A tyrosine on a β-strand of the target, a bacterial Amphi-Trp domain-containing protein, marks the site where an 88-residue minibinder lays a strand of its own. Every structure and every change in binding described here comes from computation rather than measurement.

Target sequence: MDREIVKRIVDEAREDESNLVVWDKRDTFTVEPKAEVSVEDEYLRVKMEDGKATVYVEYDAIYKLVVEKDRSSRPGTRAGFGATRG

Starting binder: SLFNQPIPSIAELIRALKRDYGGKYVSVVIKQISDNLLHVKLWVRDPDDDGDGDGARYSLILLEAERNPKTGLWRVDPNSEQYYPYPQ

In silico complex, binder last:
Amino acid sequence: MDREIVKRIVDEAREDESNLVVWDKRDTFTVEPKAEVSVEDEYLRVKMEDGKATVYVEYDAIYKLVVEKDRSSRPGTRAGFGATRG
Amino acid sequence: SLFNQPIPSIAELIRALKRDYGGKYVSVVIKQISDNLLHVKLWVRDPDDDGDGDGARYSLILLEAERNPKTGLWRVDPNSEQYYPYPQ
């Protein structure tokens, strides 16, 4: 995958606080909003939130990227409980 | 060789893989599953990949590398290599 395309999709997912699903040829993994992500020169670096795994994916290994929009209501769409004042 | 070389970083590991596998190197995914253990998933071209028909023929090579905690250097385990011919 082209690095500039990867960077744009990663930035979009991070800004939206959405999950990013990374597909290689056999496996997928999910980049959660709190994971540490860096778009390096040679690879995408992902340090998982639990701190147990860091994944280094060359851009040519990326088959597909999926931004998981809103698995439920967005946080700002809570029913009005009258807590909107300040 | 790849197996006898102490490797100081992930970037140097990728460079070593590219050099050792040469023109058949395609791409790699490296997962650091602990401070001192990497799982390496390497795709390589088959010699018969002429691009005819419906796709490139890639074989999968799995490797492990261990970090010496005293030196911080990685070394690929020569007994870890698993080779899977291009998928069916």
């Amino acid at each position: 995958m082209d690095r500039e395309i990867v960077k744009r999709i990663v930035d979009e997912a991070r800004e939206d606080e959405s999950n990013l699903v990374v597909w290689d040829k056999r496996d997928t993994f999910t980049v959660e909003p709190k994971a540490e992500v860096s778009v390096e020169d040679e690879y995408l670096r992902v340090k998982m939130e639990d701190g147990k795994a860091t994944v280094y994916v060359e851009y040519d290994a990326i088959y597909k990227l999926v931004v998981e929009k809103d698995r439920s209501s967005r946080p700002g769409t809570r029913a009005g409980f009258g807590a909107t004042r300040g | 060789s790849l197996f006898n070389q102490p490797i100081p970083s992930i970037a140097e590991l990728i460079r070593a893989l590219k050099r050792d596998y040469g023109g058949k190197y395609v791409s790699v995914v490296i997962k650091q599953i602990s401070d001192n253990l990497l799982h390496v998933k390497l795709w390589v071209r088959d010699p018969d990949d002429d691009g005819d028909g419906d796709g490139a023929r890639y074989s999968l090579i799995l490797l492990e590398a261990e970090r010496n905690p005293k030196t911080g250097l990685w070394r690929v385990d020569p007994n870890s290599e698993q080779y899977y011919p291009y998928p069916q």

That tyrosine is the target's Tyr56. The binder's first strand pairs with the target's Thr54, Tyr56 and Glu58, while its helix covers the target's Tyr43 and Tyr56 and forms salt bridges to Glu42 and Glu58. The binder's second strand meets the target loop from Asp24 to Asp27. Mutations are always in the binder, and each design is built on the running best and compared with it.

The first design is I10L+I30H+Q32E+P87E. The binder's Ile10 rests on the target's Tyr43 and Tyr56, Ile30 and Gln32 make backbone hydrogen bonds to the target's Tyr56 and Thr54, and Pro87 grazes the target's Arg26. Following these mutations, the complex is predicted to be far less stable. Leu10 keeps both tyrosine contacts, but His30 and Glu32 lose their backbone bonds. Frayed strand pairing is a likely cause, though no one mutation can be blamed.

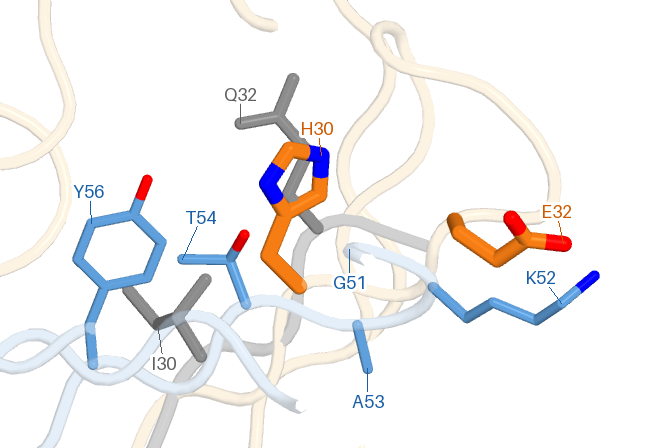
Q32E and I30H near the target's Ala53, Thr54 and Tyr56, with old side chains in gray, new ones in orange and target residues in blue. Dashes in these pictures mark polar contacts in a single prediction; only those that persist from model to model count as bonds in the text.

K18E+K31V+Q32F+Y58I replaces the binder's Lys18, which pairs with the target's Glu58, along with residues touching the target's Val55, Thr54 and Lys25, respectively. Binding is computed for this variant, and the result is a large loss. The model cannot place the binder reliably, so repulsion between the new glutamate and the target's Glu58 is only a plausible contributor.

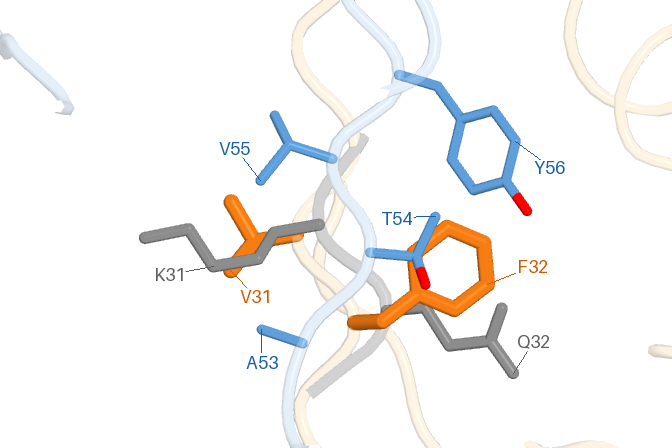
Q32F and K31V, overlaid on the running best's pose beside the target's Thr54, Val55 and Tyr56.

R19K+P87D changes a helix arginine with no lasting target contact and the loop proline that grazes the target's Arg26. The predicted effect on binding is favorable, and this becomes the running best. Neither new residue holds a steady contact in this model, so the interface does not explain the gain.

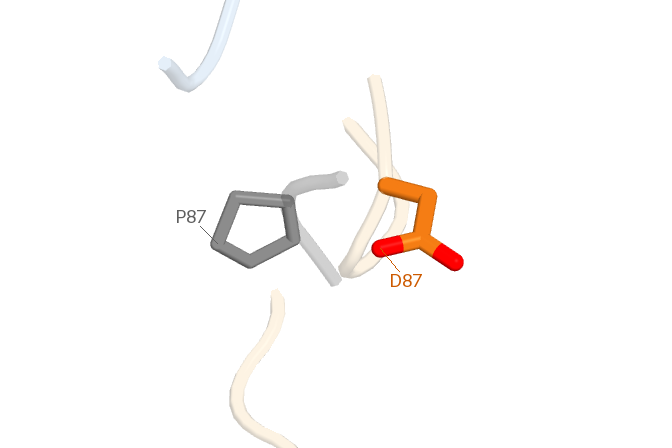
P87D, with no target residue near enough to draw.

V26F enlarges a valine on the binder's first strand that only brushes the target's Lys25, Glu58 and Asp60. Following the mutation, the modelled complex is less stable. The new ring lies against the target's Lys25, but its bulk may suit this charged, polar patch poorly.

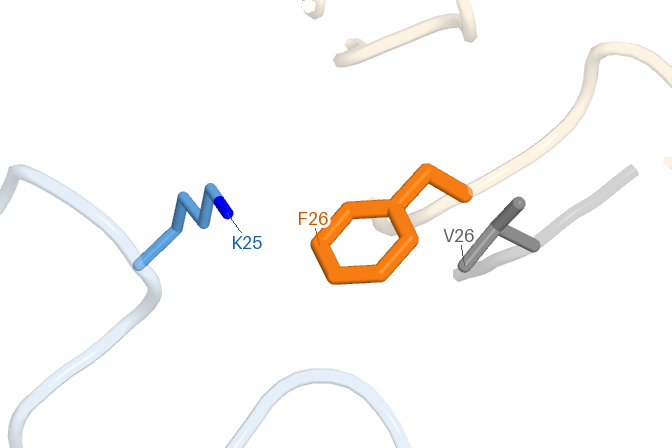
V26F beside the target's Lys25.

V29F alters a valine on the same strand that sits against the target's Val57. The computed result for binding is a loss relative to the running best. The ring reaches the target's Phe29, Val55 and Val57, yet the binder's Val28 loses a backbone bond to the target's Glu58, and its Ser27 leaves the target's Asp60 and Ala61. The larger side chain seems to pry the strands apart.

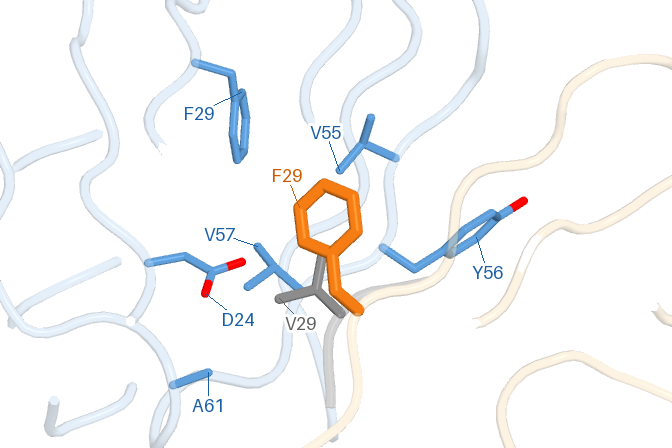
V29F among the target's Phe29, Val55 and Val57.

I10L+V29A reshapes the isoleucine on the target's Tyr43 and Tyr56 and shrinks the valine on its Val57. The prediction for binding is strongly unfavorable. Ala29 still touches the target's Val57, but Leu10 retains only the target's Tyr56, and the binder's Arg15 loses its salt bridge to Glu42. The helix may have shifted, and alanine probably fills its space less well.

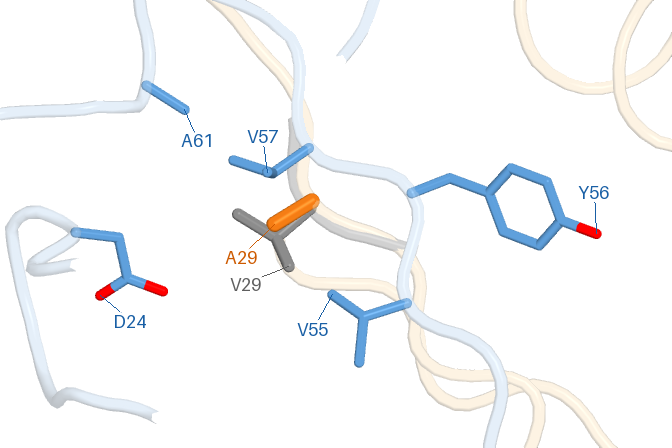
V29A beside the target's Val55 and Val57.

In Y25N+V29M+Q32W+Q88R, the binder's Tyr25 starts out hydrogen-bonded to the target's Glu58, Val29 touches the target's Val57, Gln32 bonds to the target's Thr54 and Tyr56, and Gln88 is free. Following these mutations, the complex is predicted to be less stable. Met29 and Trp32 spread over more of the target, but Asn25 lets go and the side-chain bond to the target's Tyr56 disappears. The added nonpolar contact apparently does not repay the lost polar bonds.

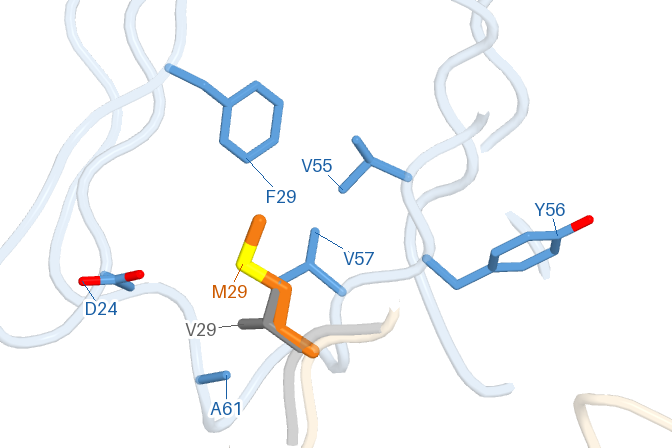
V29M among the target's Phe29, Val55 and Val57.

P85S replaces a proline near the binder's C-terminus that has no stable contact with the target. Computed binding shows a loss against the running best. The serine makes no contact either, although the binder's Tyr86 now leans on the target's Arg26. The contacts offer no explanation, but losing proline's rigidity could loosen the tail.

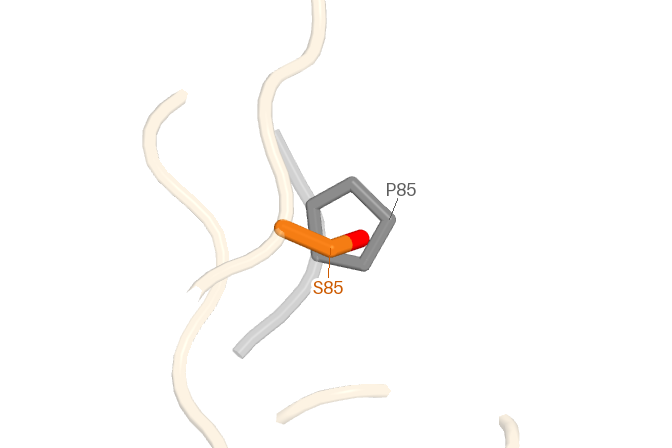
P85S, with no target residue within drawing range.

I10N puts a polar amide in place of the isoleucine lying on the target's Tyr43 and Tyr56. The predicted effect on binding is strongly unfavorable. Asn10 touches and hydrogen-bonds to the target's Tyr56 but abandons Tyr43. Because this mutation stands alone, it suggests that nonpolar cover for both rings is worth more than a hydrogen bond to one.

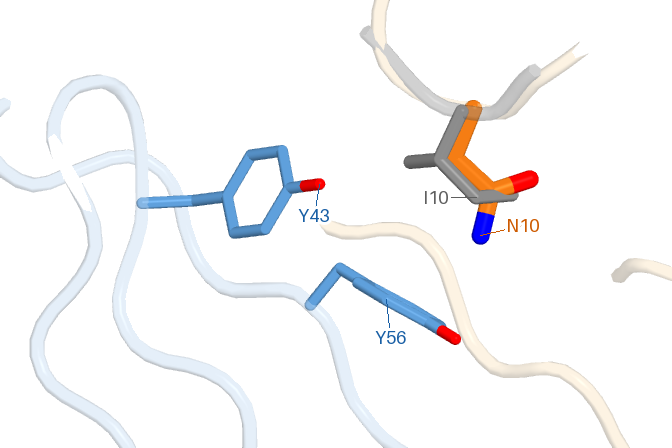
I10N beside the target's Tyr43 and Tyr56.

I10V+I14L+S59E+P85E changes both helix isoleucines that touch the target's Tyr43, plus two residues without steady contacts. Following these mutations, the modelled complex is much less stable. Val10 reaches only the target's Tyr56, Leu14 moves to the target's Glu58, and the binder's Val28 loses its backbone bonds to that glutamate. Uncovering the target's Tyr43 and weakening the strand pairing probably both contribute.

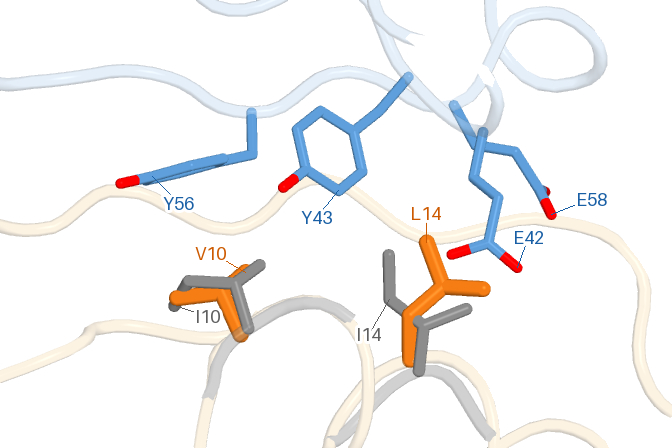
I14L and I10V near the target's Tyr43, Tyr56 and Glu58.

In A11N+R15D+I30V+W43V, the binder's Ala11 begins by brushing the target's Glu42 and Tyr43, and Arg15 pairs with that glutamate. The binder's Ile30 lies on the target's Tyr56, and its Trp43 on the target's Lys25 and Arg26. The computed result is a large loss of binding. Asn11 bonds to the target's Tyr43 and Val30 preserves the pairing, but Asp15 brings negative charge to the target's Glu42, and Val43 no longer reaches the loop. Either of these last two could be costly.

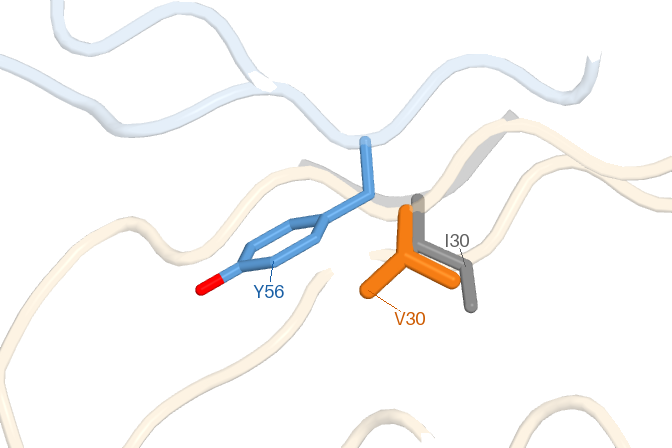
I30V beside the target's Tyr56.

I30L swaps in an isomer for the isoleucine that backbone-bonds to the target's Tyr56 and rests against it. The prediction is favorable, making this the running best. Leu30 keeps both interactions. The binder's Lys18 now also pairs with the target's Asp60, and its Ser27 bonds to that residue's backbone, while its Tyr25 releases the target's Glu58. Moving the side-chain branch one carbon outward may let the binder settle more snugly.

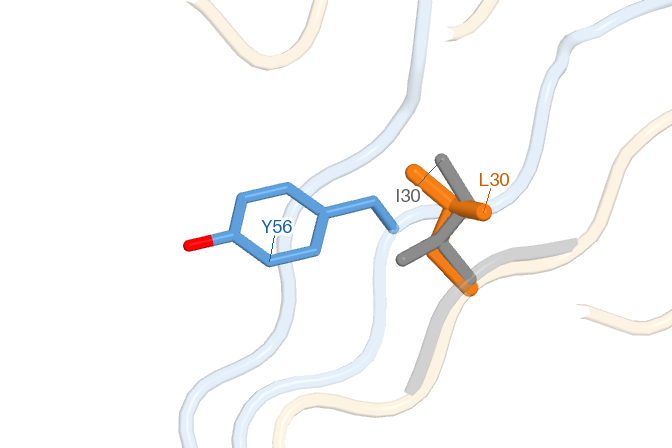
I30L beside the target's Tyr56.

W43Q removes the binder's tryptophan, which now hydrogen-bonds to the target's Asp24 and covers Asp24, Lys25 and Arg26. Following the mutation, the complex is predicted to be less stable. Glutamine merely skims the target's Lys25, and the recently gained bonds to its Asp60 vanish. A broad ring probably suits this loop because it can lie along the hydrocarbon stems of lysine and arginine.

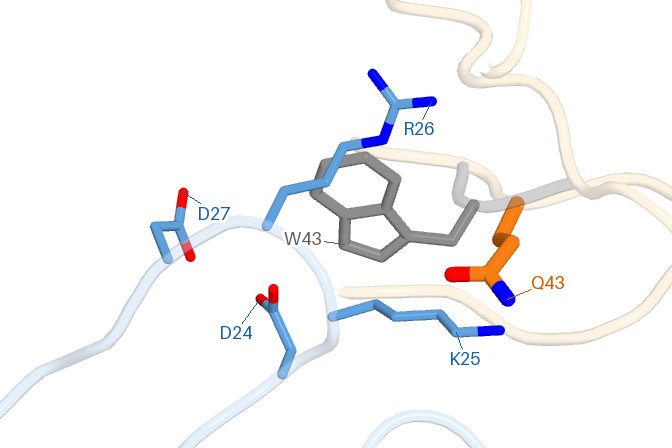
W43Q facing the target's Asp24, Lys25, Arg26 and Asp27.

K18N+V26I+S27T+K41L replaces two binder lysines, Lys18 paired with the target's Glu58 and Asp60, and Lys41 paired with the target's Asp24 and Asp27. It also changes the valine grazing the target's Glu58 and the serine at its Asp60 and Ala61. Predicted binding falls far below the running best. Asn18 keeps a hydrogen bond to the target's Glu58 and Thr27 stays in contact, but Ile26 and Leu41 make no steady contact. Losing salt bridges at two acidic patches is the likeliest reason.

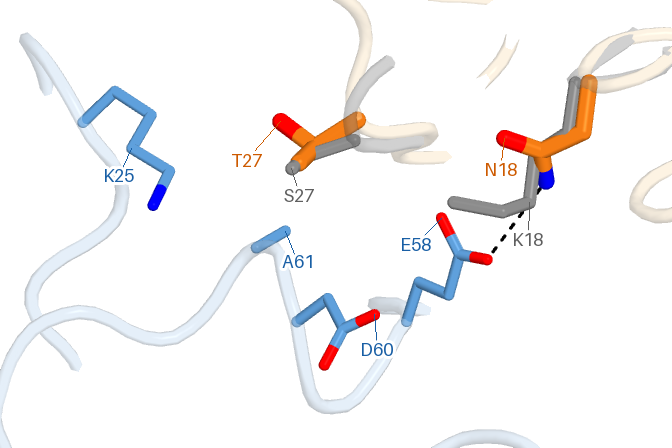
S27T and K18N near the target's Glu58, Asp60 and Ala61.

S27D+W43F+S59N+D87P changes the serine bonded to the backbone of the target's Asp60, the tryptophan on the target's loop and a serine without contacts. It also reverts the binder's Asp87, which by now pairs with the target's Arg26. The computed effect on binding is favorable, and this design is carried forward. Phe43 still covers the loop, while the binder's Leu60 gains contact with the target's Arg26 and its Val28 with Glu58. Better packing may outweigh the lost salt bridges from binder positions 18 and 87 to the target's Asp60 and Arg26, and the approach of the binder's Asp27 to the target's acidic Glu58 and Asp60. No single mutation can be credited.

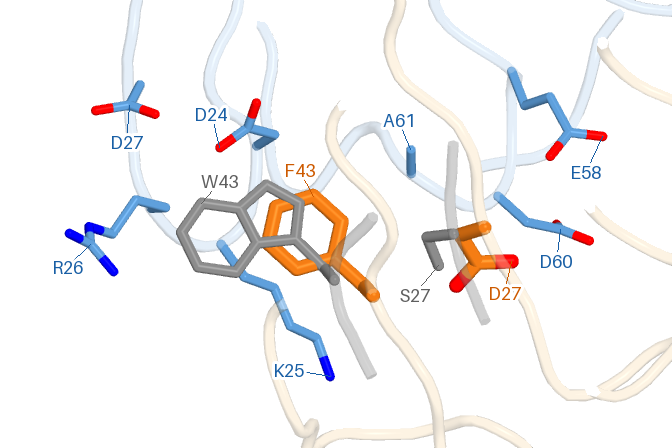
W43F and S27D near the target's Asp24, Lys25, Arg26, Glu58 and Asp60.

Q32M+L60I alters the glutamine bonded to the target's Thr54 and Tyr56 and the leucine on its Arg26. Following these mutations, the modelled complex is far less stable. Met32 keeps the backbone bond but trades the hydrogen bond to the target's Tyr56 for nonpolar contact, and Ile60 still touches the target's Arg26. The lost bond may matter, as may isoleucine's shape, but with new polar contacts appearing elsewhere the size of the drop is hard to explain.

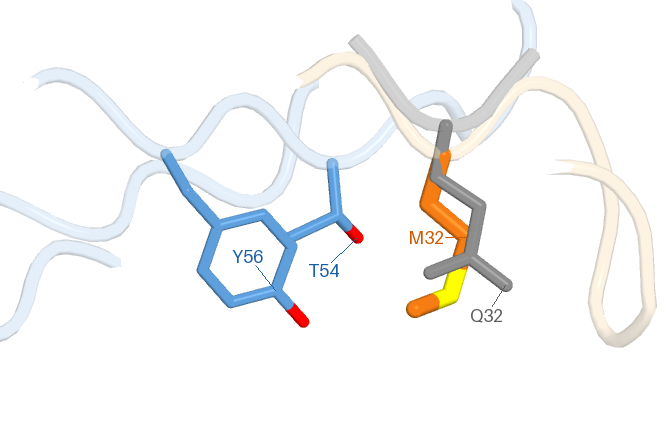
Q32M beside the target's Thr54 and Tyr56.

I10P+R15K+V29F+Q32P changes the binder's contacts with the target's two tyrosines, its Glu42, its Asp24 and Val57, and its Thr54. The computed outcome is a large loss of binding, and no dependable pose emerges. Proline has no backbone NH to donate, so it could disturb both the helix and the strand pairing, and V29F is already predicted to be unfavorable alone.

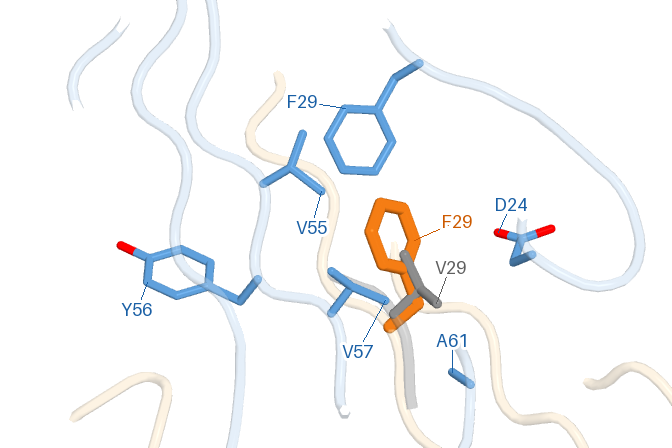
V29F, overlaid on the running best's pose near the target's Phe29, Val55 and Val57.

I14E+K18M+L30Y+L60I replaces the binder's Ile14 on the target's Tyr43 and Glu58, its Lys18 paired with that glutamate, and its leucines on the target's Tyr56 and Arg26. The prediction for binding is strongly unfavorable, and the binder's placement is uncertain. Adding an acid near the target's Glu58 while removing its lysine partner plausibly contributes.

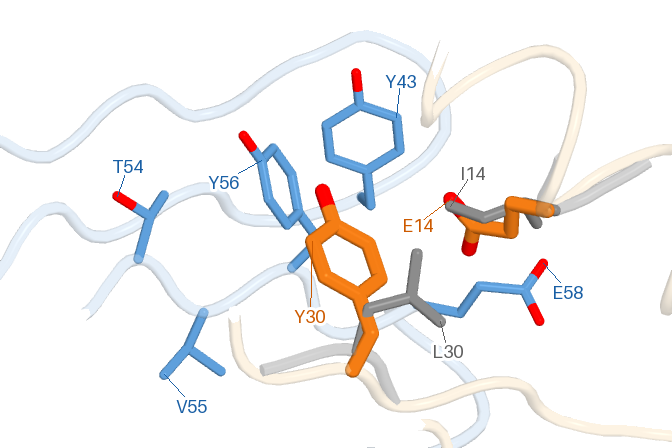
L30Y and I14E, overlaid on the running best's pose near the target's Tyr43, Tyr56 and Glu58.

The best design overall carries R19K+S27D+I30L+W43F+S59N, with position 87 back at proline. It is predicted to bind far better than the starting binder, through a confidently modelled interface.

Final binder: SLFNQPIPSIAELIRALKKDYGGKYVDVVLKQISDNLLHVKLFVRDPDDDGDGDGARYNLILLEAERNPKTGLWRVDPNSEQYYPYPQ

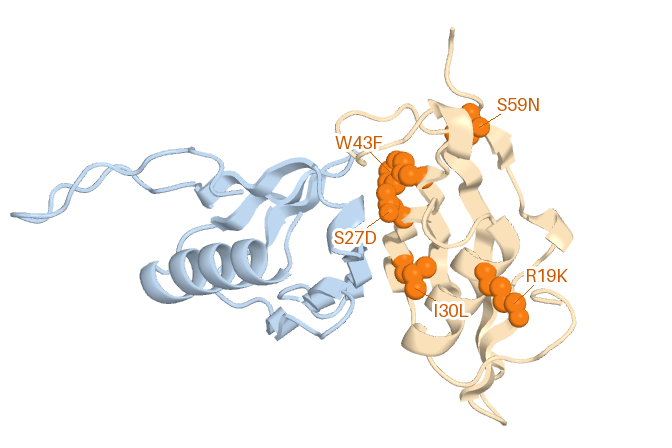
The final complex, with the target in pale blue, the binder in pale orange and side chains that differ from the start as orange spheres.

The predictions favor a binder whose positions 28, 30 and 32 keep their backbone bonds to the target's Glu58, Tyr56 and Thr54. Along that strand, they prefer compact valine at 29, leucine at 30 and, less certainly, glutamine at 32. The target's Tyr43 and Tyr56 are best covered by nonpolar side chains, with isoleucine at binder positions 10 and 14. The target's loop suits an aromatic ring at binder position 43, with Tyr58 and Leu60 of the binder alongside. Positive residues at binder positions 15, 18 and 41 complement the target's acids, although their removal is only examined alongside other mutations.

The same predictions argue against phenylalanine at binder positions 26 and 29, asparagine at 10, glutamine at 43 and serine at 85. More tentatively, they disfavor prolines in the contacting helix and strand, and acids on the helix face that meets the target's Glu42 and Glu58.